# Reshaping a helical minibinder against a SiaC family protein

The surface this binder covers is mostly helical, with a polar helix tip beside a stretch of leucines, tyrosines and charged side chains. It belongs to a SiaC family regulatory phosphoprotein domain-containing protein from Bacteroidota.

Target sequence: MKELVLEKTVKTPFVNCDAKTGVIKINGRSIPENPEEFYNQIFSWLKDYYTQPQAETNIHVQLEYINSGSSKFILELFYIVQDFHKAGASSKINWYYEEDDEAVLELGKHYQSILTLPFKLIETY

Starting binder, 88 residues: DEESEEERRRRRRLREFLDFLDWMKDLFKRLAEQYGVDDEFEEEFNSLMRRFRERFDDGADDDDDDEFEELDQEFMAAFLELLARVLR

Co-folded model of the target and the binder:
């Protein structure tokens, strides 16, 4: 299965989805003009990956800024992962935030409160 | 052509607002079917949607995209809080 790599832009995060390691990374800024088009690439990859997942799947999300249009697609991404986790494909989400970024921290807390799979808030410097 | 650009911004904002409303409705419906909700949670959701619409309509003449993004984020947070209560 091919690795998904989306290069970081001014408006979109870097994305790396690696089926060999079961590691998914989303880093940067998310303010795409067409967020559905951007995030559907990741959704499609995840659904294919979860037909033969690694023993553990680790998702790492570290966003400098995220708008409301992206926030809803990130939640949809997390529900896809949660559904597969509930079906037995062990998965974890790591949400990174800087201490002084209340907006990113609070969004992570909201996601954590409505999801049941392992969801860890990780402070960065 | 400033007037034309303003008209395009207003149409884009309305489209984005309606898409956001549709998304909230669809997600709430999915979770309501999966987890079951009583009439009180449905009424809270409907009240949230009405307040969101009213706040959007009140700001419709505003050309500041940052204010609309702030509105969207405020209602996203309120929506997620409602969902957390439904899922408990």

Binder helix 1 brings Trp23 and Arg30 to the target's Lys72, Leu75 and Glu76, while helix 3 runs from the target's Ser68 past His110 to Ile114. Every structure and every effect on binding here is computed, not measured. Each trial makes one or more swaps in the incumbent, the best design so far.

## Trial 1: L27I, R30E, M76E

Together, L27I, R30E and M76E come out far behind in the prediction, with no reliable placement on the target. Binder Arg30 pairs with target Glu76, Met76 lies against Ser71 and Lys72, and Leu27 grazes Leu75 and Tyr79. Reversing one charge and putting another in a packed site could both hurt.

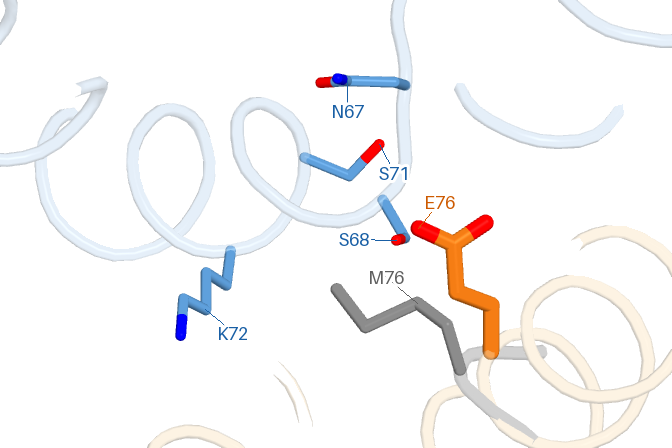
M76E overlaid on the earlier pose, with the old side chain gray, the new one orange and target Asn67, Ser68, Ser71 and Lys72 blue. The close-ups each come from a single predicted structure, whose polar contacts are dashed; the text goes by what most predictions agree on, which may be fewer bonds.

## Trial 2: D19N, E69V, L83I

D19N, E69V and L83I also land far behind, without a convincing complex. Valine cannot reproduce the hydrogen bonds from binder Glu69 to target Ser68. The binder's Asp19, near target Lys72, and Leu83, against Ile114, change too, so the cause stays open.

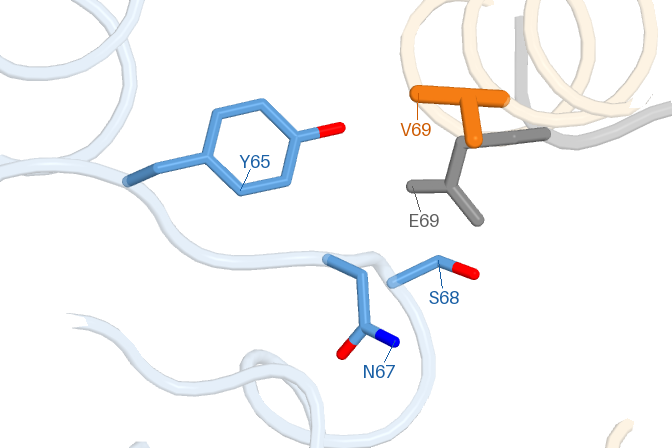
E69V overlaid on the earlier pose, beside target Tyr65, Asn67 and Ser68.

## Trial 3: F20H, W23F

Pairing F20H with W23F puts the design far behind, its position uncertain. Binder Trp23 rests on target Lys72 and Leu75 and donates a hydrogen bond to Glu76, which phenylalanine cannot do. Histidine also makes binder position 20 more polar, at the fringe of target Ser68 and Lys72.

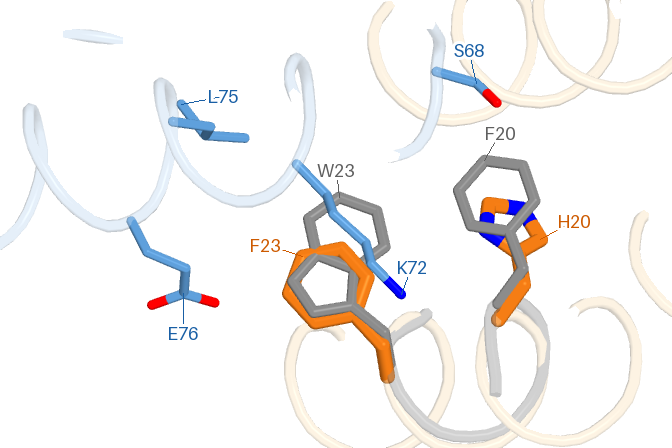
W23F and F20H on the earlier pose, with target Ser68, Lys72, Leu75 and Glu76.

## Trial 4: W23F

W23F alone comes out far behind in the prediction. Shrinking this helix 1 ring is enough to unsettle the docking, which suggests that the starting interface leans on the indole's breadth or its bond to target Glu76.

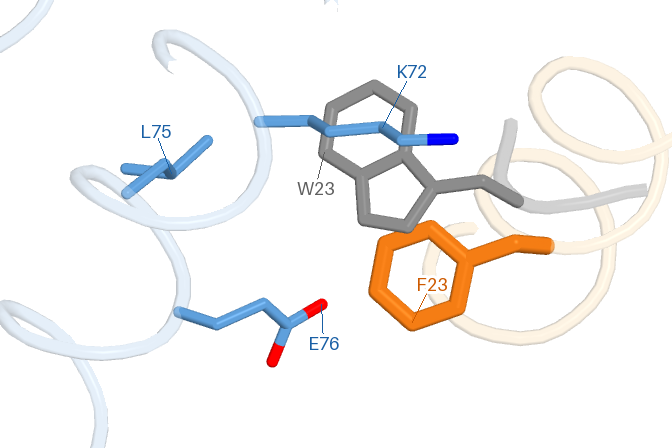
W23F on the earlier pose, facing target Lys72, Leu75 and Glu76.

## Trial 5: E69I, Q73L, L80I

With E69I, Q73L and L80I, the binder falls far behind and finds no dependable seat. Aliphatic side chains cannot keep the bonds from binder Glu69 to target Ser68 or from Gln73 to the Ile66 backbone. Isoleucine may also fit target His110 less well than binder Leu80 does.

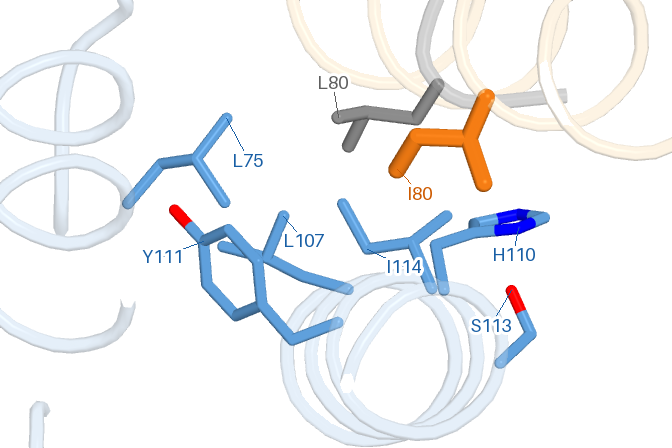
L80I among target Leu75, Leu107, His110, Tyr111 and Ile114.

## Trial 6: E81G

The prediction puts E81G far behind, with no clear docking. Binder Glu81 only brushes target His110, so contacts hardly explain this. Glycine may loosen helix 3 more than this version of the interface can bear.

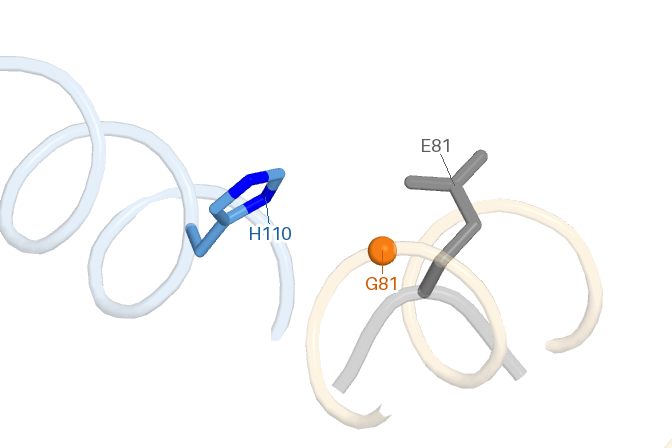
E81G next to target His110.

## Trial 7: W23T

W23T finishes far behind and cannot be placed with confidence. Threonine is short and a poor helix former, and probably cannot cover target Lys72 and Leu75 or reach Glu76 as tryptophan does.

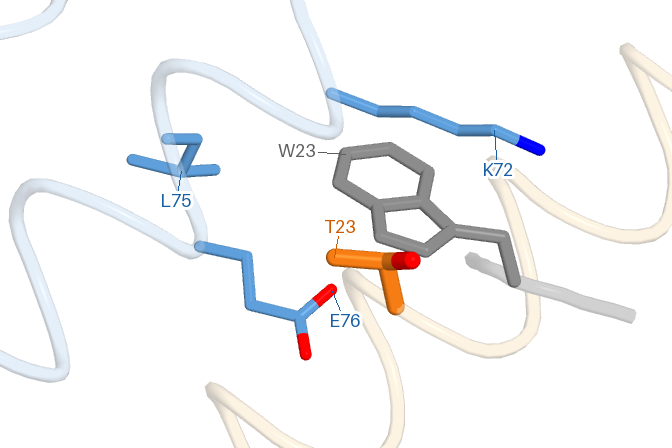
W23T opposite target Lys72, Leu75 and Glu76.

## Trial 8: R30A, M76T, E81H

R30A, M76T and E81H come out far behind, leaving the starting design as the incumbent. The swaps remove the salt bridge to target Glu76, shorten the side chain against Ser71 and Lys72, and alter a marginal contact with His110. Any of these might explain why no settled complex emerges.

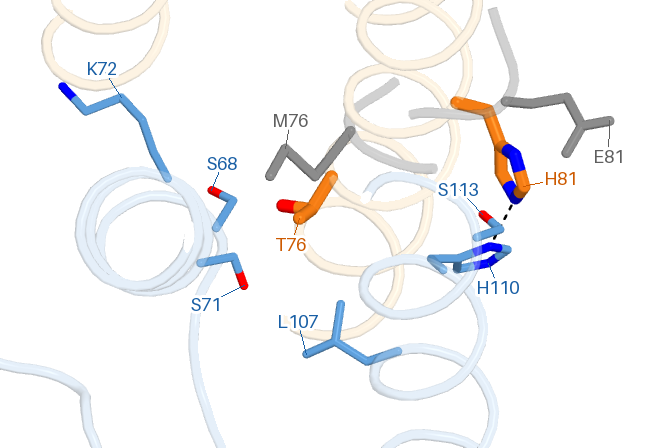
M76T and E81H with target Ser68, Ser71, Lys72 and His110.

## Trial 9: E16Q

E16Q comes out ahead in the prediction and becomes the incumbent. Neither side chain at this helix 1 position holds a lasting target contact, so the contacts offer no direct explanation. Removing a negative charge might improve the electrostatics.

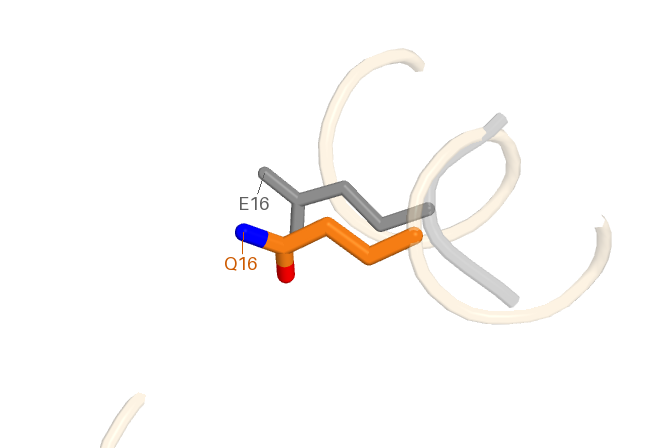
E16Q, with no target residue close enough to draw.

## Trial 10: E81N, L83M

E81N with L83M drops far behind the new incumbent, and its placement is unreliable. In the incumbent, binder Glu81 sits against target His110 and Leu83 against Ile114. A shorter, less helix-friendly asparagine and a more flexible methionine may support these contacts poorly.

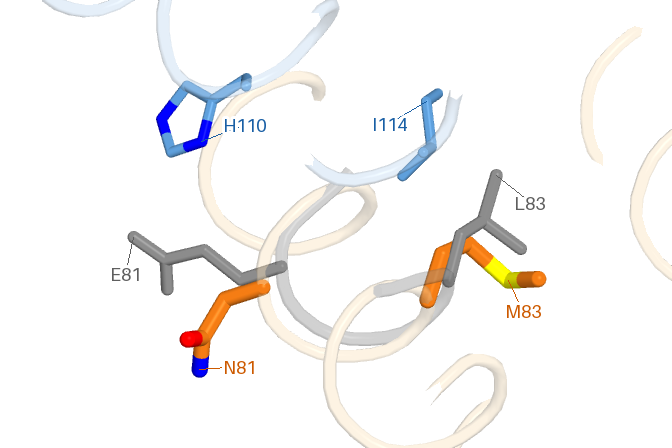
E81N and L83M on the earlier pose, near target His110 and Ile114.

## Trial 11: F20H, A77V, A84Y

The combination of F20H, A77V and A84Y ends far behind, lacking a credible docking. Binder Phe20 leans on target Ser68, Ala77 skims His110, and Ala84 skims Ser113 and Ile114. Polarity at 20, branching at 77 and crowding at 84 are all possible causes.

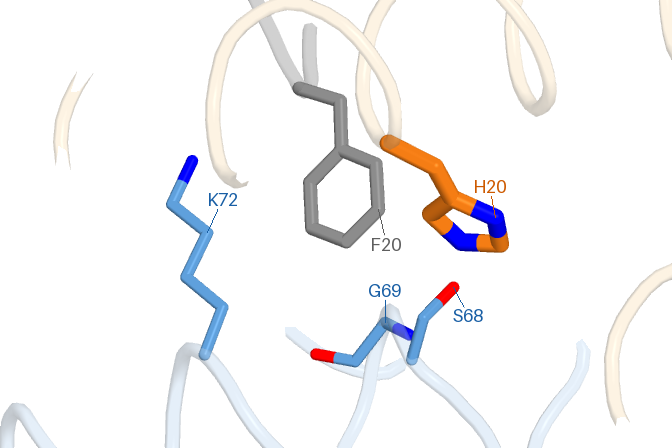
F20H beside target Ser68, Gly69 and Lys72.

## Trial 12: A77L, L80Y, E81G

A77L, L80Y and E81G come out far ahead in the prediction, and all are carried forward. Binder Leu77 reaches target Ala103, Glu106 and Leu107, where alanine only grazed His110. Binder Tyr80 keeps leucine's contact with target His110, adds Ser71, Leu107 and Tyr111, and hydrogen-bonds to the Ser71 side chain and the backbone of Ser71 and Lys72.

The larger side chains plausibly fill space between the target's helices, with the hydroxyl anchoring the ring, though neither swap is tested alone. Gly81, costly by itself earlier, retains only a faint contact with target His110 and may simply be tolerated here.

Elsewhere, binder Arg12 gains a salt bridge to target Glu33, and Gln16 bonds to the backbone of Pro32 and Glu33. Binder Arg30 loses its bridge to target Glu76, and Glu69 lets go of Asn67 and the Ser68 backbone.

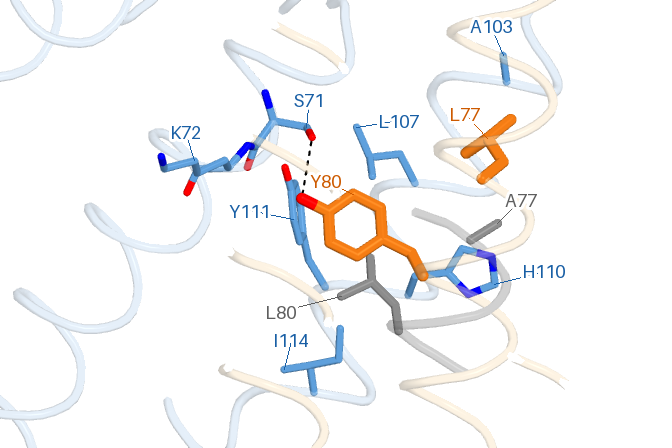
L80Y and A77L amid target Ser71, Lys72, Ala103, Leu107, His110 and Tyr111.

## Trial 13: W23F, D38T, R88Q

W23F, D38T and R88Q move ahead and form the next incumbent. Binder Phe23 still covers target Lys72, Leu75 and Glu76, though without the hydrogen bond. The swap that was so costly in trial 4 is now accommodated, perhaps because helix 3 is better anchored.

The binder's loop positions 38 and 88 make no persistent target contact before or after. Binder Gln73 regains the target's Ile66 backbone and leaves Ala103, while Glu69 leaves Tyr65. None of this clearly accounts for the gain.

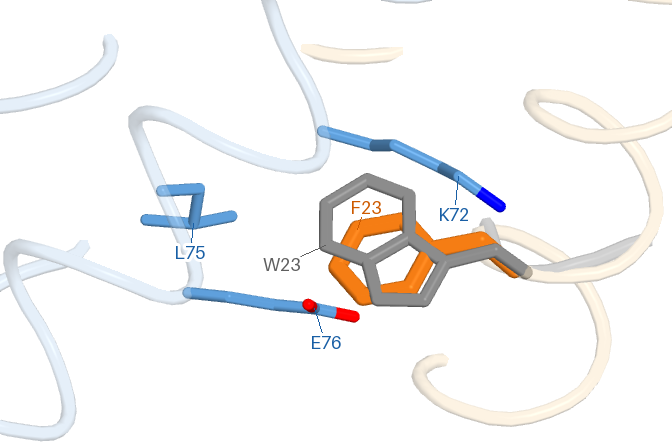
W23F against target Lys72, Leu75 and Glu76.

## Trial 14: D72V, L83Q

D72V plus L83Q falls far behind, with no trustworthy complex. Binder Asp72 hydrogen-bonds to the backbone and side chain of target Ser68, which valine cannot do. Glutamine meanwhile puts a polar group where leucine meets target Ile114, so both sites look mismatched.

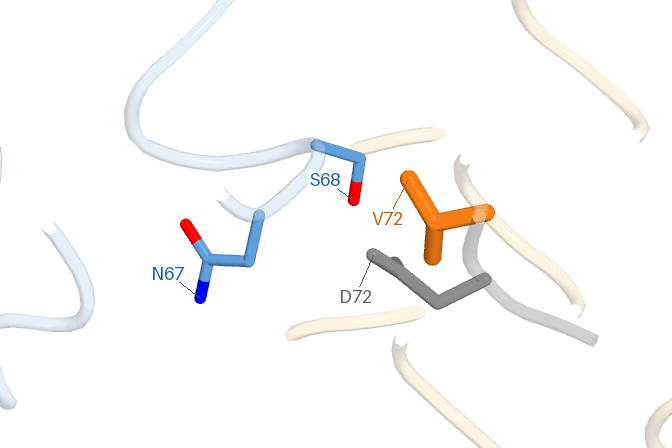
D72V on the earlier pose, by target Asn67 and Ser68.

## Trial 15: F20V, D72S, L77M

The prediction leaves F20V, D72S and L77M far behind. The binder adopts a different pose in which none of the new residues steadily touches the target. Phe20 and Asp72 on target Ser68, and Leu77 near Leu107, probably help set the incumbent's orientation, though their shares cannot be separated.

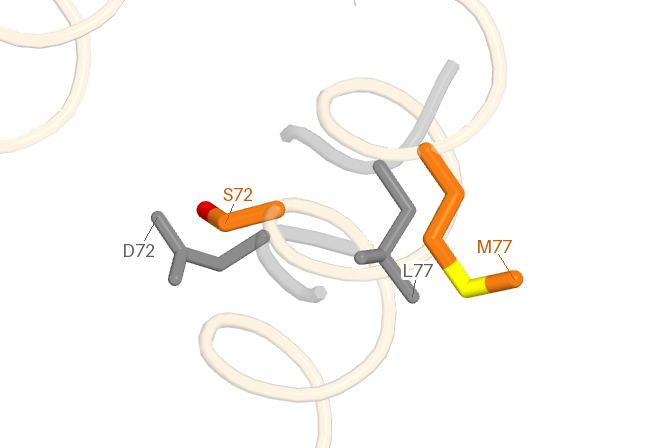
L77M and D72S, with the old binder overlaid on the new pose and no target residue near enough to draw.

## Trial 16: R12Y, L83F, A84S

R12Y, L83F and A84S come out behind. Binder Tyr12 still touches target Glu33 but cannot form the salt bridge, and Phe83 makes less contact with Ile114 than leucine does. Binder Phe17 also leaves target Ser68. A new hydrogen bond from binder Ser84 to target His110, and contact between Glu69 and Tyr65, apparently do not compensate.

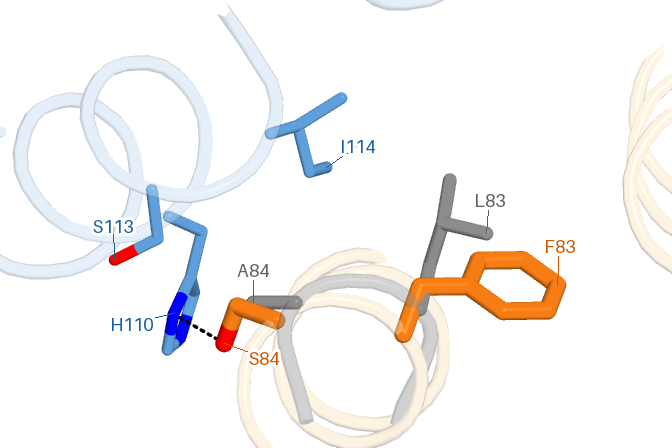
A84S and L83F with target His110, Ser113 and Ile114.

## Trial 17: D72Q

On its own, D72Q lands far behind and leaves the docking uncertain. Target Ser68 begins a helix, where an exposed backbone amide suits a short, negatively charged partner like binder Asp72. Glutamine is longer and neutral, so polarity alone seems insufficient.

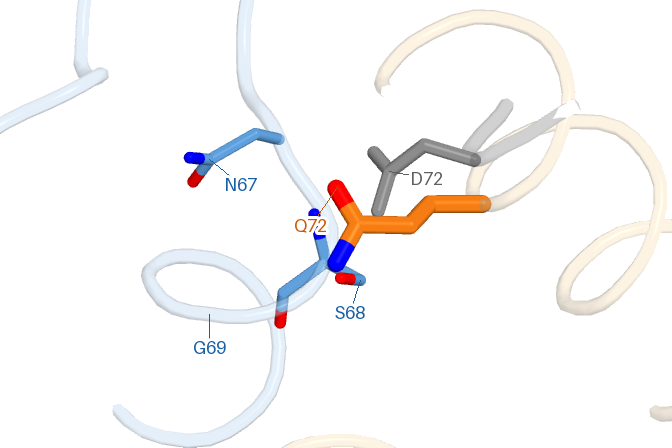
D72Q on the earlier pose, near target Asn67, Ser68 and Gly69.

## Trial 18: F23Y

F23Y comes out about level in the prediction, so the incumbent keeps Phe23. Tyrosine preserves the contacts with target Lys72, Leu75 and Glu76 and restores a hydrogen bond to Glu76. That bond appears to add little here, perhaps because water competes for it.

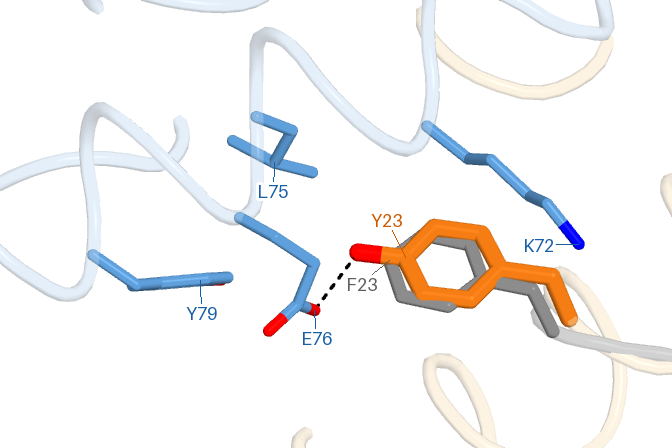
F23Y with target Lys72, Leu75, Glu76 and Tyr79.

## Trial 19: F79M, L87A

F79M and L87A pull ahead in the prediction, and both are kept. On binder helix 3, position 79 has no stable target contact either way, and Ala87 gives up most of leucine's contact with target Ile114.

The benefit may come indirectly, from a resettling of helix 1. Binder Leu27 now rests on target Leu75 and Tyr79, and Gln16 leaves the target's Pro32, Glu33 and Pro35 to hydrogen-bond with Ser68.

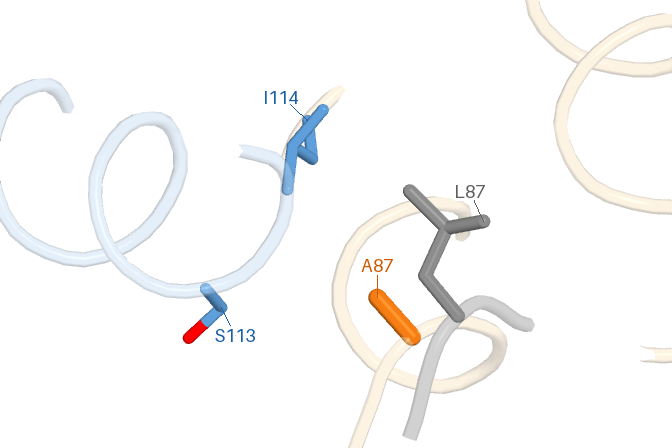
L87A beside target Ser113 and Ile114.

## What this target wants from a binder

The best design is the incumbent from trial 19, far ahead of the start in the prediction and with a confidently modelled interface. It carries E16Q, W23F, D38T, A77L, F79M, L80Y, E81G, L87A and R88Q.

Final sequence: DEESEEERRRRRRLRQFLDFLDFMKDLFKRLAEQYGVTDEFEEEFNSLMRRFRERFDDGADDDDDDEFEELDQEFMLAMYGLLARVAQ

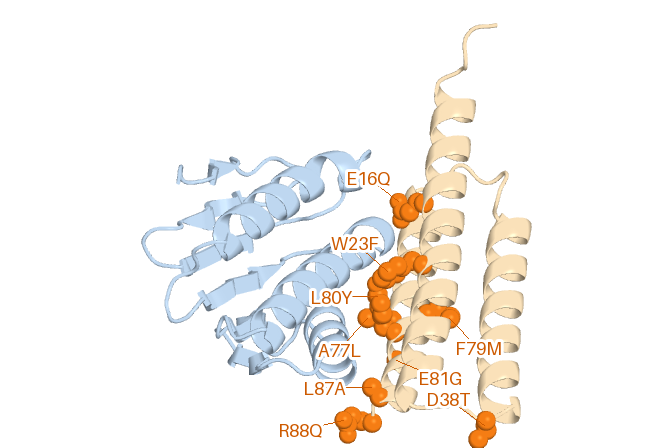
The whole final complex, with the target pale blue, the binder pale orange and side chains that differ from the start as orange spheres.

On binder helix 3, the predictions favor aspartate at 72 to hold target Ser68. They also favor leucine at 77 against target Ala103, Glu106 and Leu107, together with tyrosine at 80 spanning from Ser71 to His110 and Tyr111. Around these, binder Gln73 bonds to the target's Ile66 backbone, Met76 covers Ser68 and Ser71, and a small Ala84 meets His110.

On helix 1, the favored design sets Arg12 against target Glu33, Gln16 and Phe20 against Ser68, and Leu27 and Arg30 against Tyr79. Binder position 23 suits an aromatic ring over target Lys72 and Leu75, and its hydrogen bond to Glu76 looks optional in the later designs.

The clearest things to avoid are exchanging binder Asp72, even for glutamine, and shrinking Trp23 or introducing Gly81 alone in an interface like the starting one. Charged or polar replacements at binder positions 20, 76 and 83 also fare badly in the predictions, though they appear only alongside other swaps, so that warning is less certain.